Client: Which surface of the target does this antibody Fv cover?

Consultant: A largely helical face of a bacterial ABM domain-containing protein, where hydrophobic side chains lie among acidic residues and lysines. All structures and binding outcomes here are computed predictions rather than measurements.

Client: The target sequence is: MNTLIVSTFSCSFDSFKKDVTELFLEDMCKEFVTAYEFVKVDEHKSHLLMNVTDLEKLGAAMADPVATEWDKKNNCQDTVYKIELVE

The starting design is: VH: EVQLVQSGAEVKKPGASVKVSCKASGYIFTRRPMHWVRQAPGQGLEWIGGIILNLDIAYYRRKFQGRVTMTADTSTSTVYMELSSLRSEDTAVYYCARFPRMLATPEEIDFYWGQGTLVTVSS VL: DVQVTQSPSSLSASVGDRVTITCRSSQSLLLLLSFIRASWYLHKPGKAPQLLIYDDSKRLSGVPDRFSGSGSGTDFTLTISSLQPEDFATYYCLQRYFSLFTFGQGTKVEIK

In silico complex, binder last:
């Protein structure tokens, strides 16, 4: 895992996980997100760990009209971090 | 058996609106997006937009933004496309369609087209 | 909006001919060109379009092996190795960039 997305949203965590998986991770991002794991922080906050092979493609996917409309509808705010294994 | 069955032909005057329906059967309706495509006489195919059915998220080609609305009724497995402020250039056959997923496996291929709906805009 | 140009716009051919059609996007998104995927459709008047090729080169089950797709980035090609009587139609490429779709203008294949 080399990427962390911290997200807040107005929908439930289960809805967030389902929608992000189906719309994003298993469709438009499938080629460059090779592994992912959701961590529930609370009902309206998530940590998404990912292995991303192309950060520019991830940025473009997050700007896609479906992604941005989903974000508007669910008041979704994302913060993206790069993470590295220490040792 | 998967089918997409569209409403019948429409004749409209300039400035009116048209609402075309597309009823899906033979699969889980909400699992796949629905797209709308048109073909004017003597012209090529033109993608209009799509809708994510279970989330009621619609998005459109910029050219149609502001004139088109796509909606769905999950209880009847029906998608609607409404085009307003009609002009003679909007005369076309309108198709609903499902496109294959990006990087689909053979088991995931799910494409279908409706029979088309002729919309004629004339004074 | 991205534009997609097919070449040629039309052609005349005989049964048995090899036909090649190209499909190129306007390249307005150069950084992400490797994410464009193409599909190819056959369309006859009065009928719905028929899918031939998806994900650049994958032939739909039941489509004859005389149809092949190739290419990547912004440039894609449909080849018909030996044209048959049922192949006289208009062919469209459809390029997908994430959730956005753009058709080429079409290539009409006519009998010589």
């Amino acid at each position: 895992m080399n990427t962390l997305i911290v997200s807040t949203f107005s929908c439930s965590f289960d809805s967030f996980k389902k929608d992000v998986t189906e719309l994003f991770l298993e469709d438009m991002c499938k080629e460059f997100v090779t592994a992912y794991e959701f961590v529930k922080v609370d009902e309206h906050k998530s940590h998404l760990l990912m292995n991303v092979t192309d950060l520019e493609k991830l940025g473009a996917a997050m700007a896609d009209p479906v992604a941005t409309e989903w974000d508007k509808k669910n008041n979704c705010q994302d913060t993206v971090y790069k993470i590295e294994l220490v040792e | 058996e998967v089918q997409l069955v569209q409403s019948g032909a429409e004749v409209k005057k300039p400035g009116a609106s048209v609402k075309v329906s597309c009823k899906a059967s033979g699969y889980i309706f909400t699992r796949r997006p629905m797209h709308w495509v048109r073909q004017a006489p003597g012209q090529g195919l033109e993608w209009i937009g799509g809708i994510i059915l279970n989330l009621d998220i619609a998005y459109y080609r910029r050219k149609f933004q502001g004139r088109v609305t796509m909606t769905a009724d999950t209880s009847t497995s029906t998608v609607y496309m409404e085009l307003s402020s009609l002009r003679s250039e909007d005369t076309a056959v309108y198709y609903c369609a499902r496109f294959p997923r990006m990087l689909a496996t053979p088991e995931e291929i799910d494409f279908y087209w409706g029979q088309g709906t002729l919309v004629t805009v004339s004074s | 909006d991205v534009q997609v140009t097919q070449s040629p716009s039309s052609l005349s051919a005989s049964v048995g001919d090899r036909v090649t059609i190209t499909c190129r996007s306007s390249q307005s998104l150069l950084l992400l060109l490797s994410f464009i995927r193409a599909s190819w459709y056959l369309h006859k008047p009065g009928k719905a379009p028929q899918l031939l090729i998806y994900d650049d080169s994958k032939r739909l089950s039941g489509v004859p092996d005389r149809f092949s797709g190739s290419g990547s980035g912004t440039d894609f090609t449909l080849t018909i190795s030996s044209l048959q009587p049922e192949d006289f139609a208009t062919y469209y490429c459809l390029q997908r960039y994430f959730s956005l779709f753009t058709f080429g203008q079409g290539t009409k294949v006519e009998i010589k």

Consultant: I number each chain sequentially, without an antibody numbering scheme, and mark binder residues VH or VL. Each trial is made from, and compared with, the best design so far, called the template.

Client: What happens with tyrosine in place of VL Ser99?

Consultant: The modelled interface deteriorates sharply. In CDR-L3, the serine hydrogen-bonds to target Asp64 through both backbone and side chain, and rests against Val66. The variant cannot be placed reliably on the target, so I can only infer that a bulky ring does not fit this small polar site.

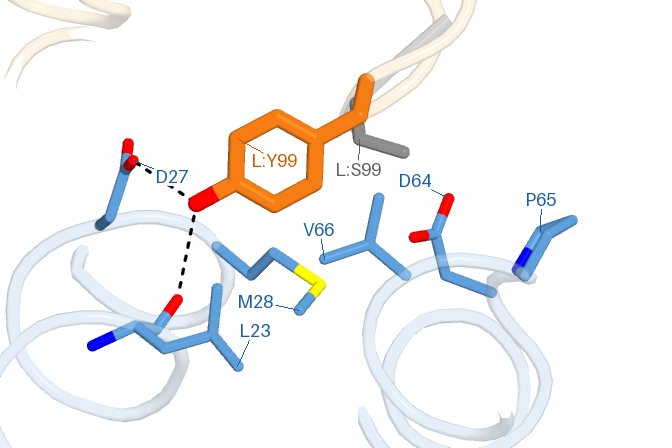
Tyrosine in place of VL Ser99, with the old side chain gray, the new one orange, and target residues including Asp64 and Val66 blue. These views use one predicted model apiece and draw its polar contacts as dashes; the description keeps to bonds found in a majority of the models.

Client: And alanine in place of VH Ile57?

Consultant: The modelled interface holds steady, and the template stays. This CDR-H2 isoleucine lies against target Glu69 and Trp70, whereas alanine meets Lys73. Nearby, VH Leu55 leaves target Asp19 and Leu23 for Lys73, and VH Asn54 gains a hydrogen bond to target Asp19. The gains may offset the losses.

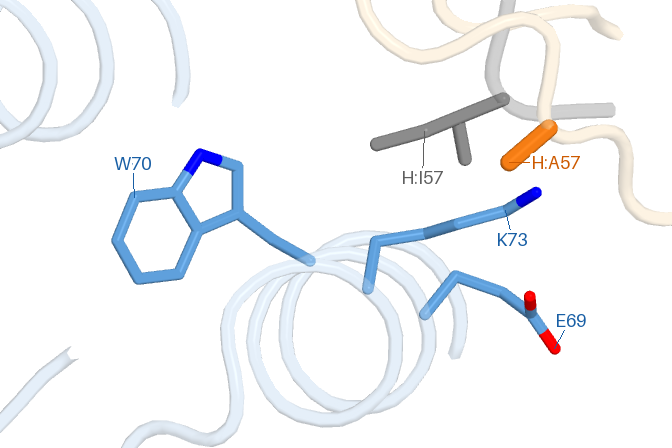
Alanine in place of VH Ile57, with target Glu69, Trp70 and Lys73.

Client: What about glutamate in place of VL Phe98?

Consultant: A large deterioration of the modelled interface follows. The CDR-L3 ring nestles among target Met28, Phe32, Ala60, Ala61 and Asp64, while the variant has no dependable predicted arrangement. A carboxylate probably suits neither the mostly nonpolar patch nor the acid at its edge.

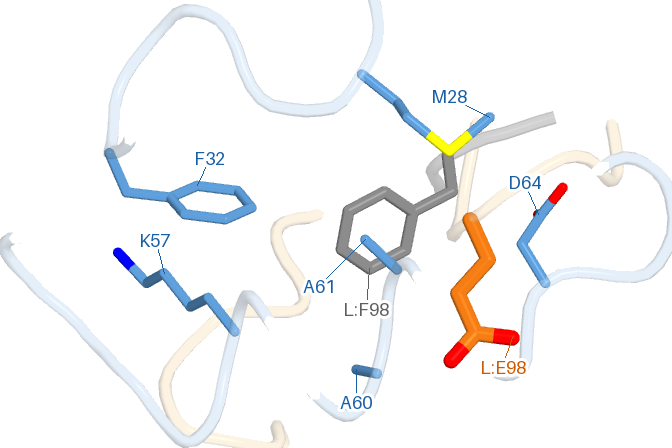
Glutamate in place of VL Phe98, laid onto the earlier pose, with target residues including Met28, Phe32 and Asp64.

Client: Suppose we have aspartate in place of VL Phe98, plus phenylalanine in place of VH Tyr59?

Consultant: The modelled interface deteriorates, and the binder sits differently. VL Asp98 hydrogen-bonds to target Thr68 instead of filling the nonpolar patch, and the VH ring moves from target Pro65 and Val66 to Glu69. The previous trial casts suspicion on the acid, but this pair does not isolate it.

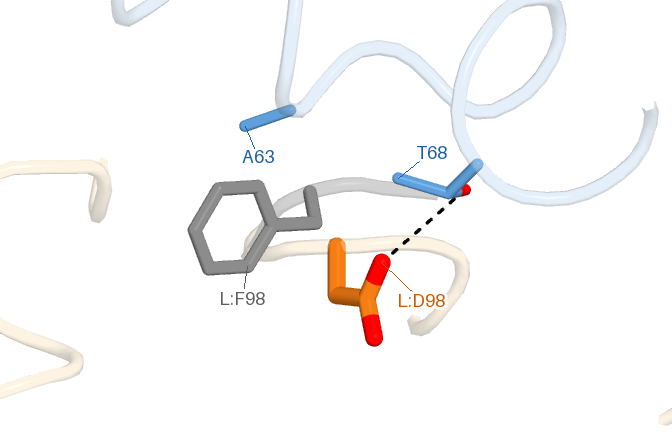
Aspartate in place of VL Phe98, with the old binder laid onto the new pose beside target Ala63 and Thr68.

Client: How does asparagine in place of VH Arg31 fare?

Consultant: The modelled interface improves, making this the new template. Arginine has no consistent partner at this CDR-H1 position. Asparagine hydrogen-bonds to target Asp19 and Glu22 and fits against Glu22 and Leu23. Although arginine carries the complementary charge, a short amide seems to match the helix geometry better. VH Met102 and Leu103 also gain contact with target Met28 and Lys30, respectively.

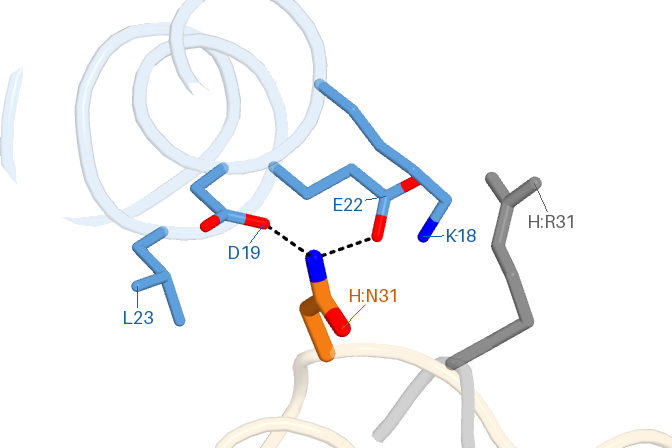
Asparagine in place of VH Arg31, with the old binder laid onto the new pose beside target Lys18, Asp19, Glu22 and Leu23.

Client: What does glutamate in place of VH Phe111 do?

Consultant: It leaves the modelled interface much the same and is not kept. Neither side chain makes lasting target contact from this CDR-H3 position, which may explain why such different chemistry is tolerated.

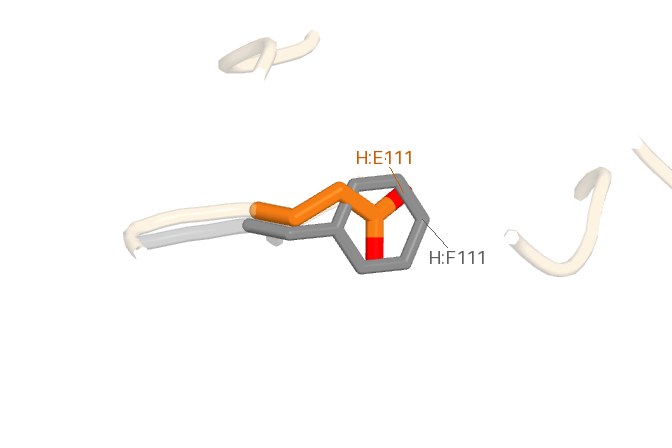
Glutamate in place of VH Phe111, with no target residue near enough to draw.

Client: And tyrosine in place of VH Asp56?

Consultant: Here the modelled interface deteriorates. The CDR-H2 aspartate only grazes target Lys73, and tyrosine makes a backbone hydrogen bond to it, which needs no aromatic ring. That local change does not explain the result, though VH Met102 losing target Met28 may contribute.

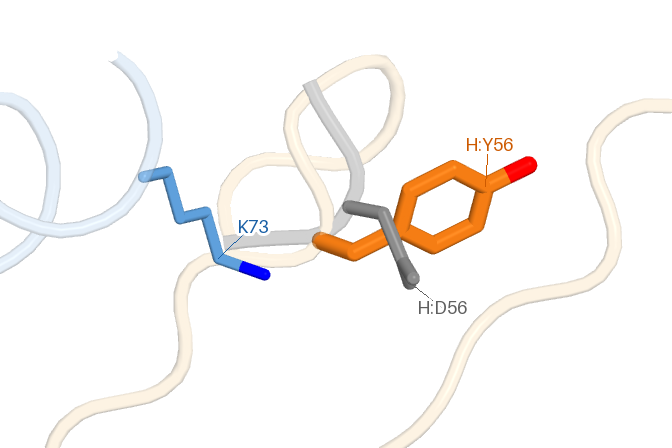
Tyrosine in place of VH Asp56, with target Lys73.

Client: What about glutamine in place of VH Arg101, with glutamate in place of VL Ser34?

Consultant: The modelled interface is about level, so neither is retained. In CDR-H3, glutamine removes a positive charge near target Lys30 but gives up arginine's hydrogen bond to the Glu26 backbone. In CDR-L1, glutamate turns a faint contact with target Lys57 into a salt bridge. These effects may cancel, or each may be small.

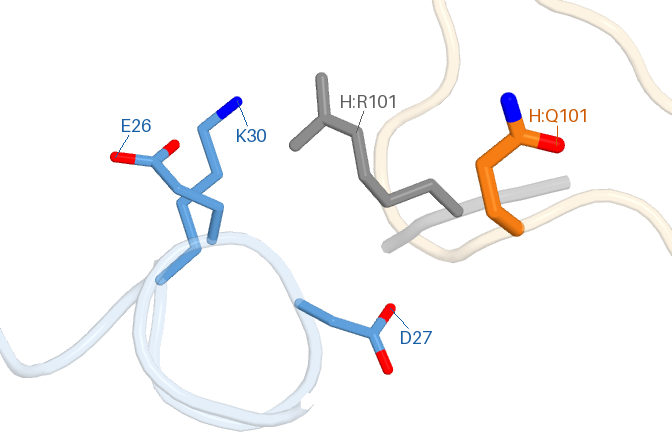
Glutamine in place of VH Arg101, with target Glu26, Asp27 and Lys30.

Client: How about tryptophan in place of VL Phe35?

Consultant: There is no appreciable change in the modelled interface, and the template stands. Either ring leans on target Lys57 from CDR-L1, so the extra aromatic surface appears to find no new partner.

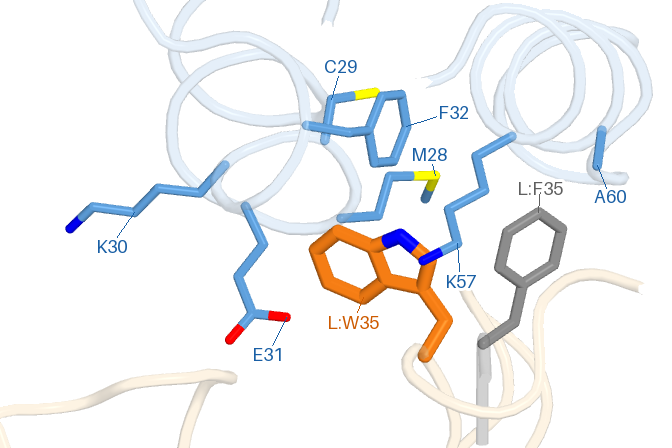
Tryptophan in place of VL Phe35, with target residues including Glu31, Phe32 and Lys57.

Client: What comes of lysine in place of VH Arg101 and tyrosine in place of VH Met102?

Consultant: The modelled interface stays comparable, and the pair is set aside. Lysine only brushes target Glu26 and Asp27, without arginine's hydrogen bond. Tyrosine lacks methionine's backbone hydrogen bond to target Asp27 but covers both Asp27 and Met28, which may compensate.

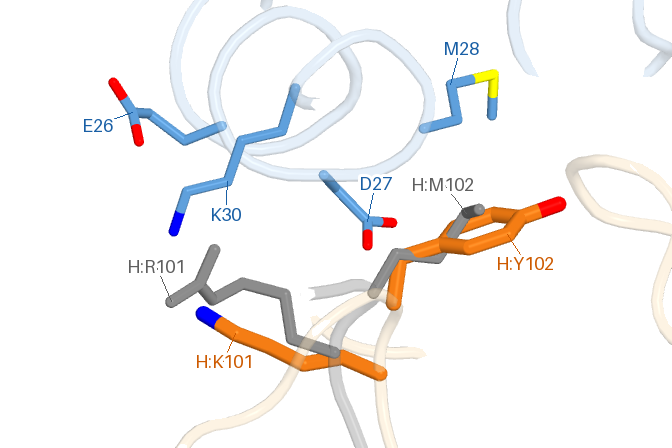
Lysine in place of VH Arg101 and tyrosine in place of VH Met102, with target Glu26, Asp27, Met28 and Lys30.

Client: And leucine in place of VL Tyr97?

Consultant: With that substitution the modelled interface deteriorates. The CDR-L3 tyrosine skims target Ala60 and Asp64, and leucine skims only Asp64. Farther away, VH Asn31 loses its hydrogen bonds to target Asp19 and Glu22, suggesting an indirect effect on how the binder sits.

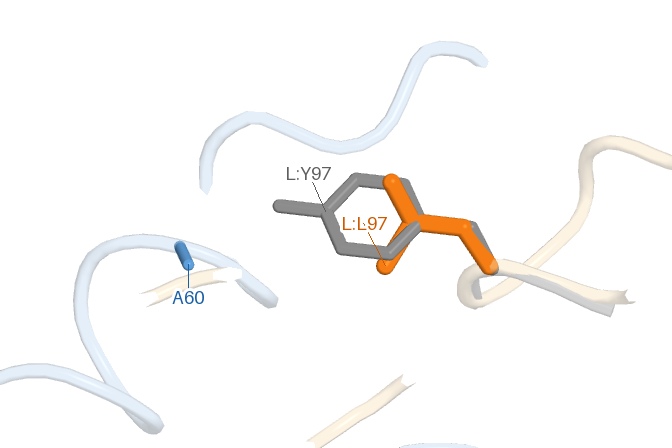
Leucine in place of VL Tyr97, with target Ala60.

Client: What about threonine in place of VH Ile52, together with serine in place of VL Arg96?

Consultant: The modelled interface deteriorates severely. In CDR-H2, isoleucine presses against target Leu23 and Val66, while the smaller, more polar threonine scarcely reaches Val66. In CDR-L3, serine forfeits arginine's salt bridge to target Asp27. VH Asn31 also loses its bond to target Asp19. Either substitution, or both, could be responsible.

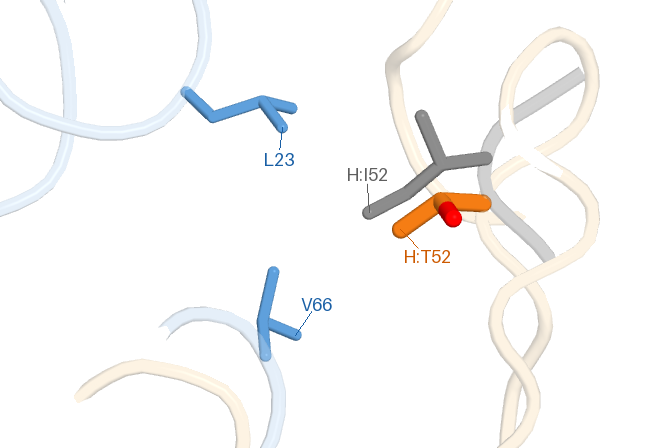
Threonine in place of VH Ile52, with target Leu23 and Val66.

Client: What is the result of proline in place of VH Leu53?

Consultant: The modelled interface improves, and proline joins the template. Neither residue steadily touches the target, and VH Asn31 even loses contact with target Leu23, so the contacts offer no explanation. Proline restricts the backbone and might hold CDR-H2 in a useful shape.

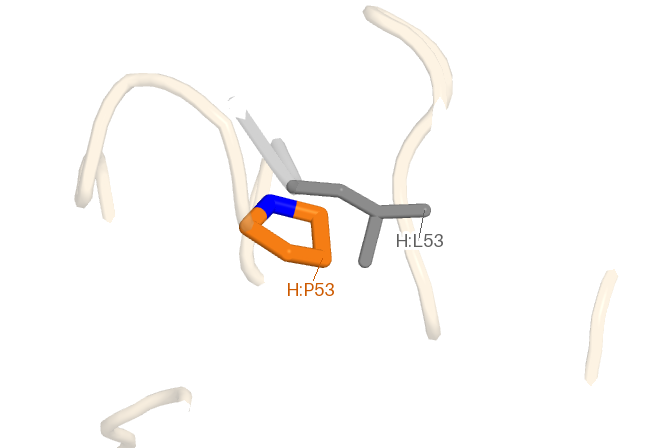
Proline in place of VH Leu53, with no target residue close enough to show.

Client: And isoleucine in place of VH Met34, with serine in place of VL Phe35?

Consultant: Together they improve the modelled interface, and both are carried forward. The VH position, in CDR-H1, has no stable target contact before or after. The VL ring rests on target Glu31 and Lys57, which serine hardly reaches. Reduced contact does not explain a gain, and neither substitution can take the credit alone.

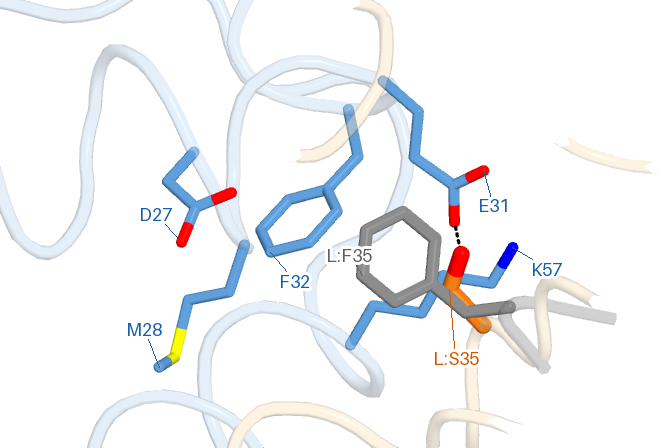
Serine in place of VL Phe35, with target residues including Glu31, Phe32 and Lys57.

Client: How does tyrosine in place of VL Leu33 compare?

Consultant: The modelled interface is essentially unchanged, so leucine stays. Neither engages the target from this CDR-L1 position. Neighboring VL Ser34 gains a backbone hydrogen bond to target Lys57, without evident benefit.

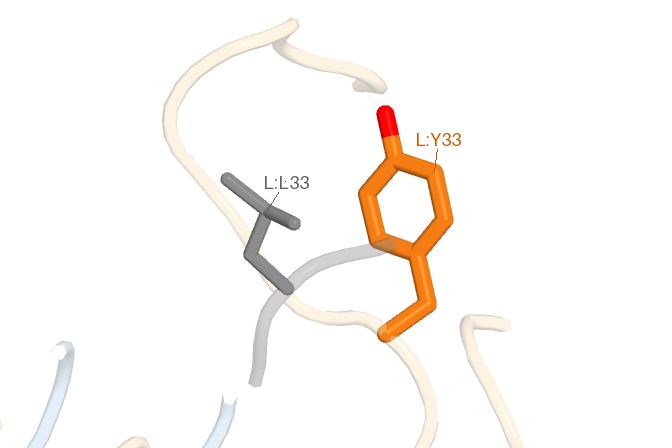
Tyrosine in place of VL Leu33, with the old binder laid onto the new pose and no target residue near enough to draw.

Client: What about valine in place of VH Met102 and proline in place of VL Leu100?

Consultant: The modelled interface deteriorates greatly, and the binder adopts another pose. Methionine lies across target Asp27 and Met28, with a backbone hydrogen bond to Asp27. Valine instead meets target Ala60 and Asp64, bonding to the latter through its backbone. Proline loses leucine's light touch on target Pro65. A branched valine or rigid proline could reshape its loop, but the trial cannot separate them.

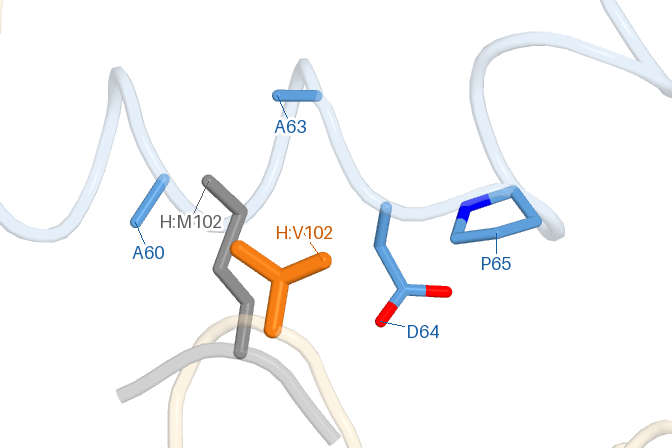
Valine in place of VH Met102, with the old binder laid onto the new pose beside target Ala60, Ala63, Asp64 and Pro65.

Client: And asparagine in place of VL Tyr97?

Consultant: That makes little difference to the modelled interface, and the template is kept. A marginal contact with target Ala60 disappears, while VL Ser34 gains a backbone hydrogen bond to target Lys57. The ring seems dispensable here, so leucine's earlier result may reflect its own shape or the different template.

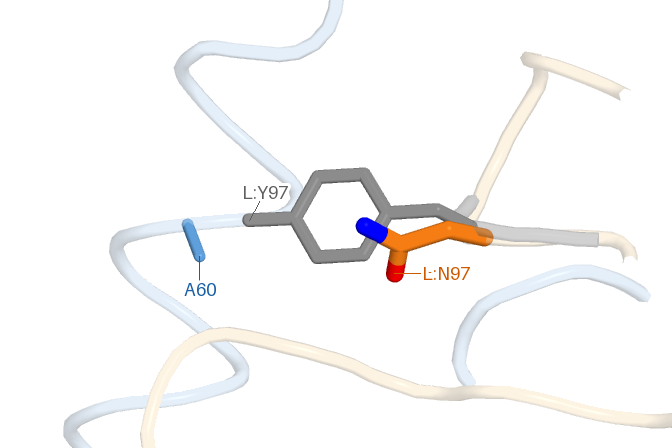
Asparagine in place of VL Tyr97, with target Ala60.

Client: What happens with asparagine in place of VH Ile57?

Consultant: The modelled interface deteriorates. Isoleucine contacts target Glu69, Trp70 and Lys73. Asparagine keeps Glu69 and hydrogen-bonds to the target's Val66 backbone, but leaves the other two. Since alanine is tolerated in an earlier template, the cost may lie more in burying a polar amide than in losing bulk.

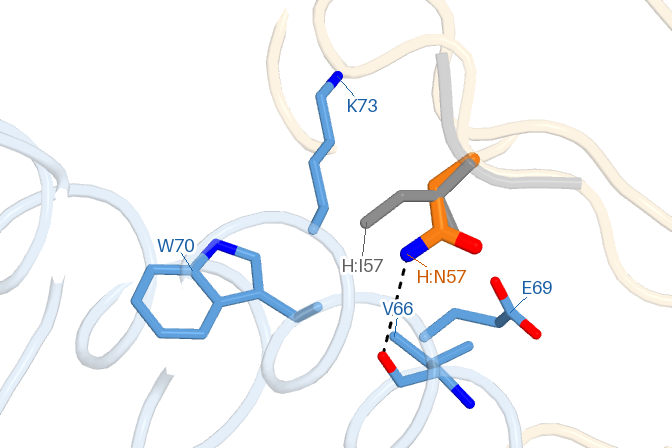
Asparagine in place of VH Ile57, with target Val66, Glu69, Trp70 and Lys73.

Client: Which design is best overall?

Consultant: The one combining VH Asn31, Ile34 and Pro53 with VL Ser35. Its modelled interface improves greatly on the start and is predicted with confidence. Its sequence is: VH: EVQLVQSGAEVKKPGASVKVSCKASGYIFTNRPIHWVRQAPGQGLEWIGGIIPNLDIAYYRRKFQGRVTMTADTSTSTVYMELSSLRSEDTAVYYCARFPRMLATPEEIDFYWGQGTLVTVSS VL: DVQVTQSPSSLSASVGDRVTITCRSSQSLLLLLSSIRASWYLHKPGKAPQLLIYDDSKRLSGVPDRFSGSGSGTDFTLTISSLQPEDFATYYCLQRYFSLFTFGQGTKVEIK

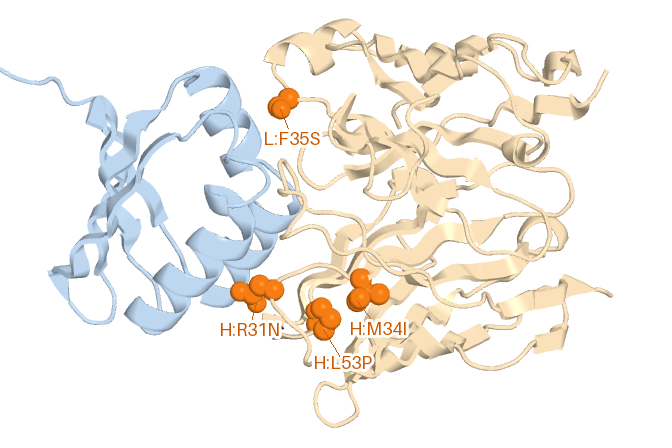
The whole final complex, with the target pale blue, the binder pale orange, and side chains that differ from the start as orange spheres.

Client: So what does this target want from a binder?

Consultant: The predictions favor nonpolar contacts bordered by well-placed polar groups. In VL, that means an aromatic Phe98 against target Met28, Phe32, Ala60 and Ala61, and a small Ser99 bonding to target Asp64. VL Arg96 and Arg37 pair with target Asp27 and Glu31, though neither is tested alone.

In VH, they favor a short amide at position 31 for target Asp19 and Glu22, proline at 53, and a nonpolar residue at 57. Less certainly, they support hydrophobic VH Ile52 against target Leu23 and Val66, and a large side chain at VH 102 over target Met28. VH Ile34 and VL Ser35 are favored as a pair.

They argue against acids at VL 98, tyrosine at VL 99 or VH 56, leucine at VL 97, and asparagine at VH 57. The same goes for combining VH Thr52 with VL Ser96, or VH Val102 with VL Pro100. Extra aromatic bulk in CDR-L1 brings no predicted gain.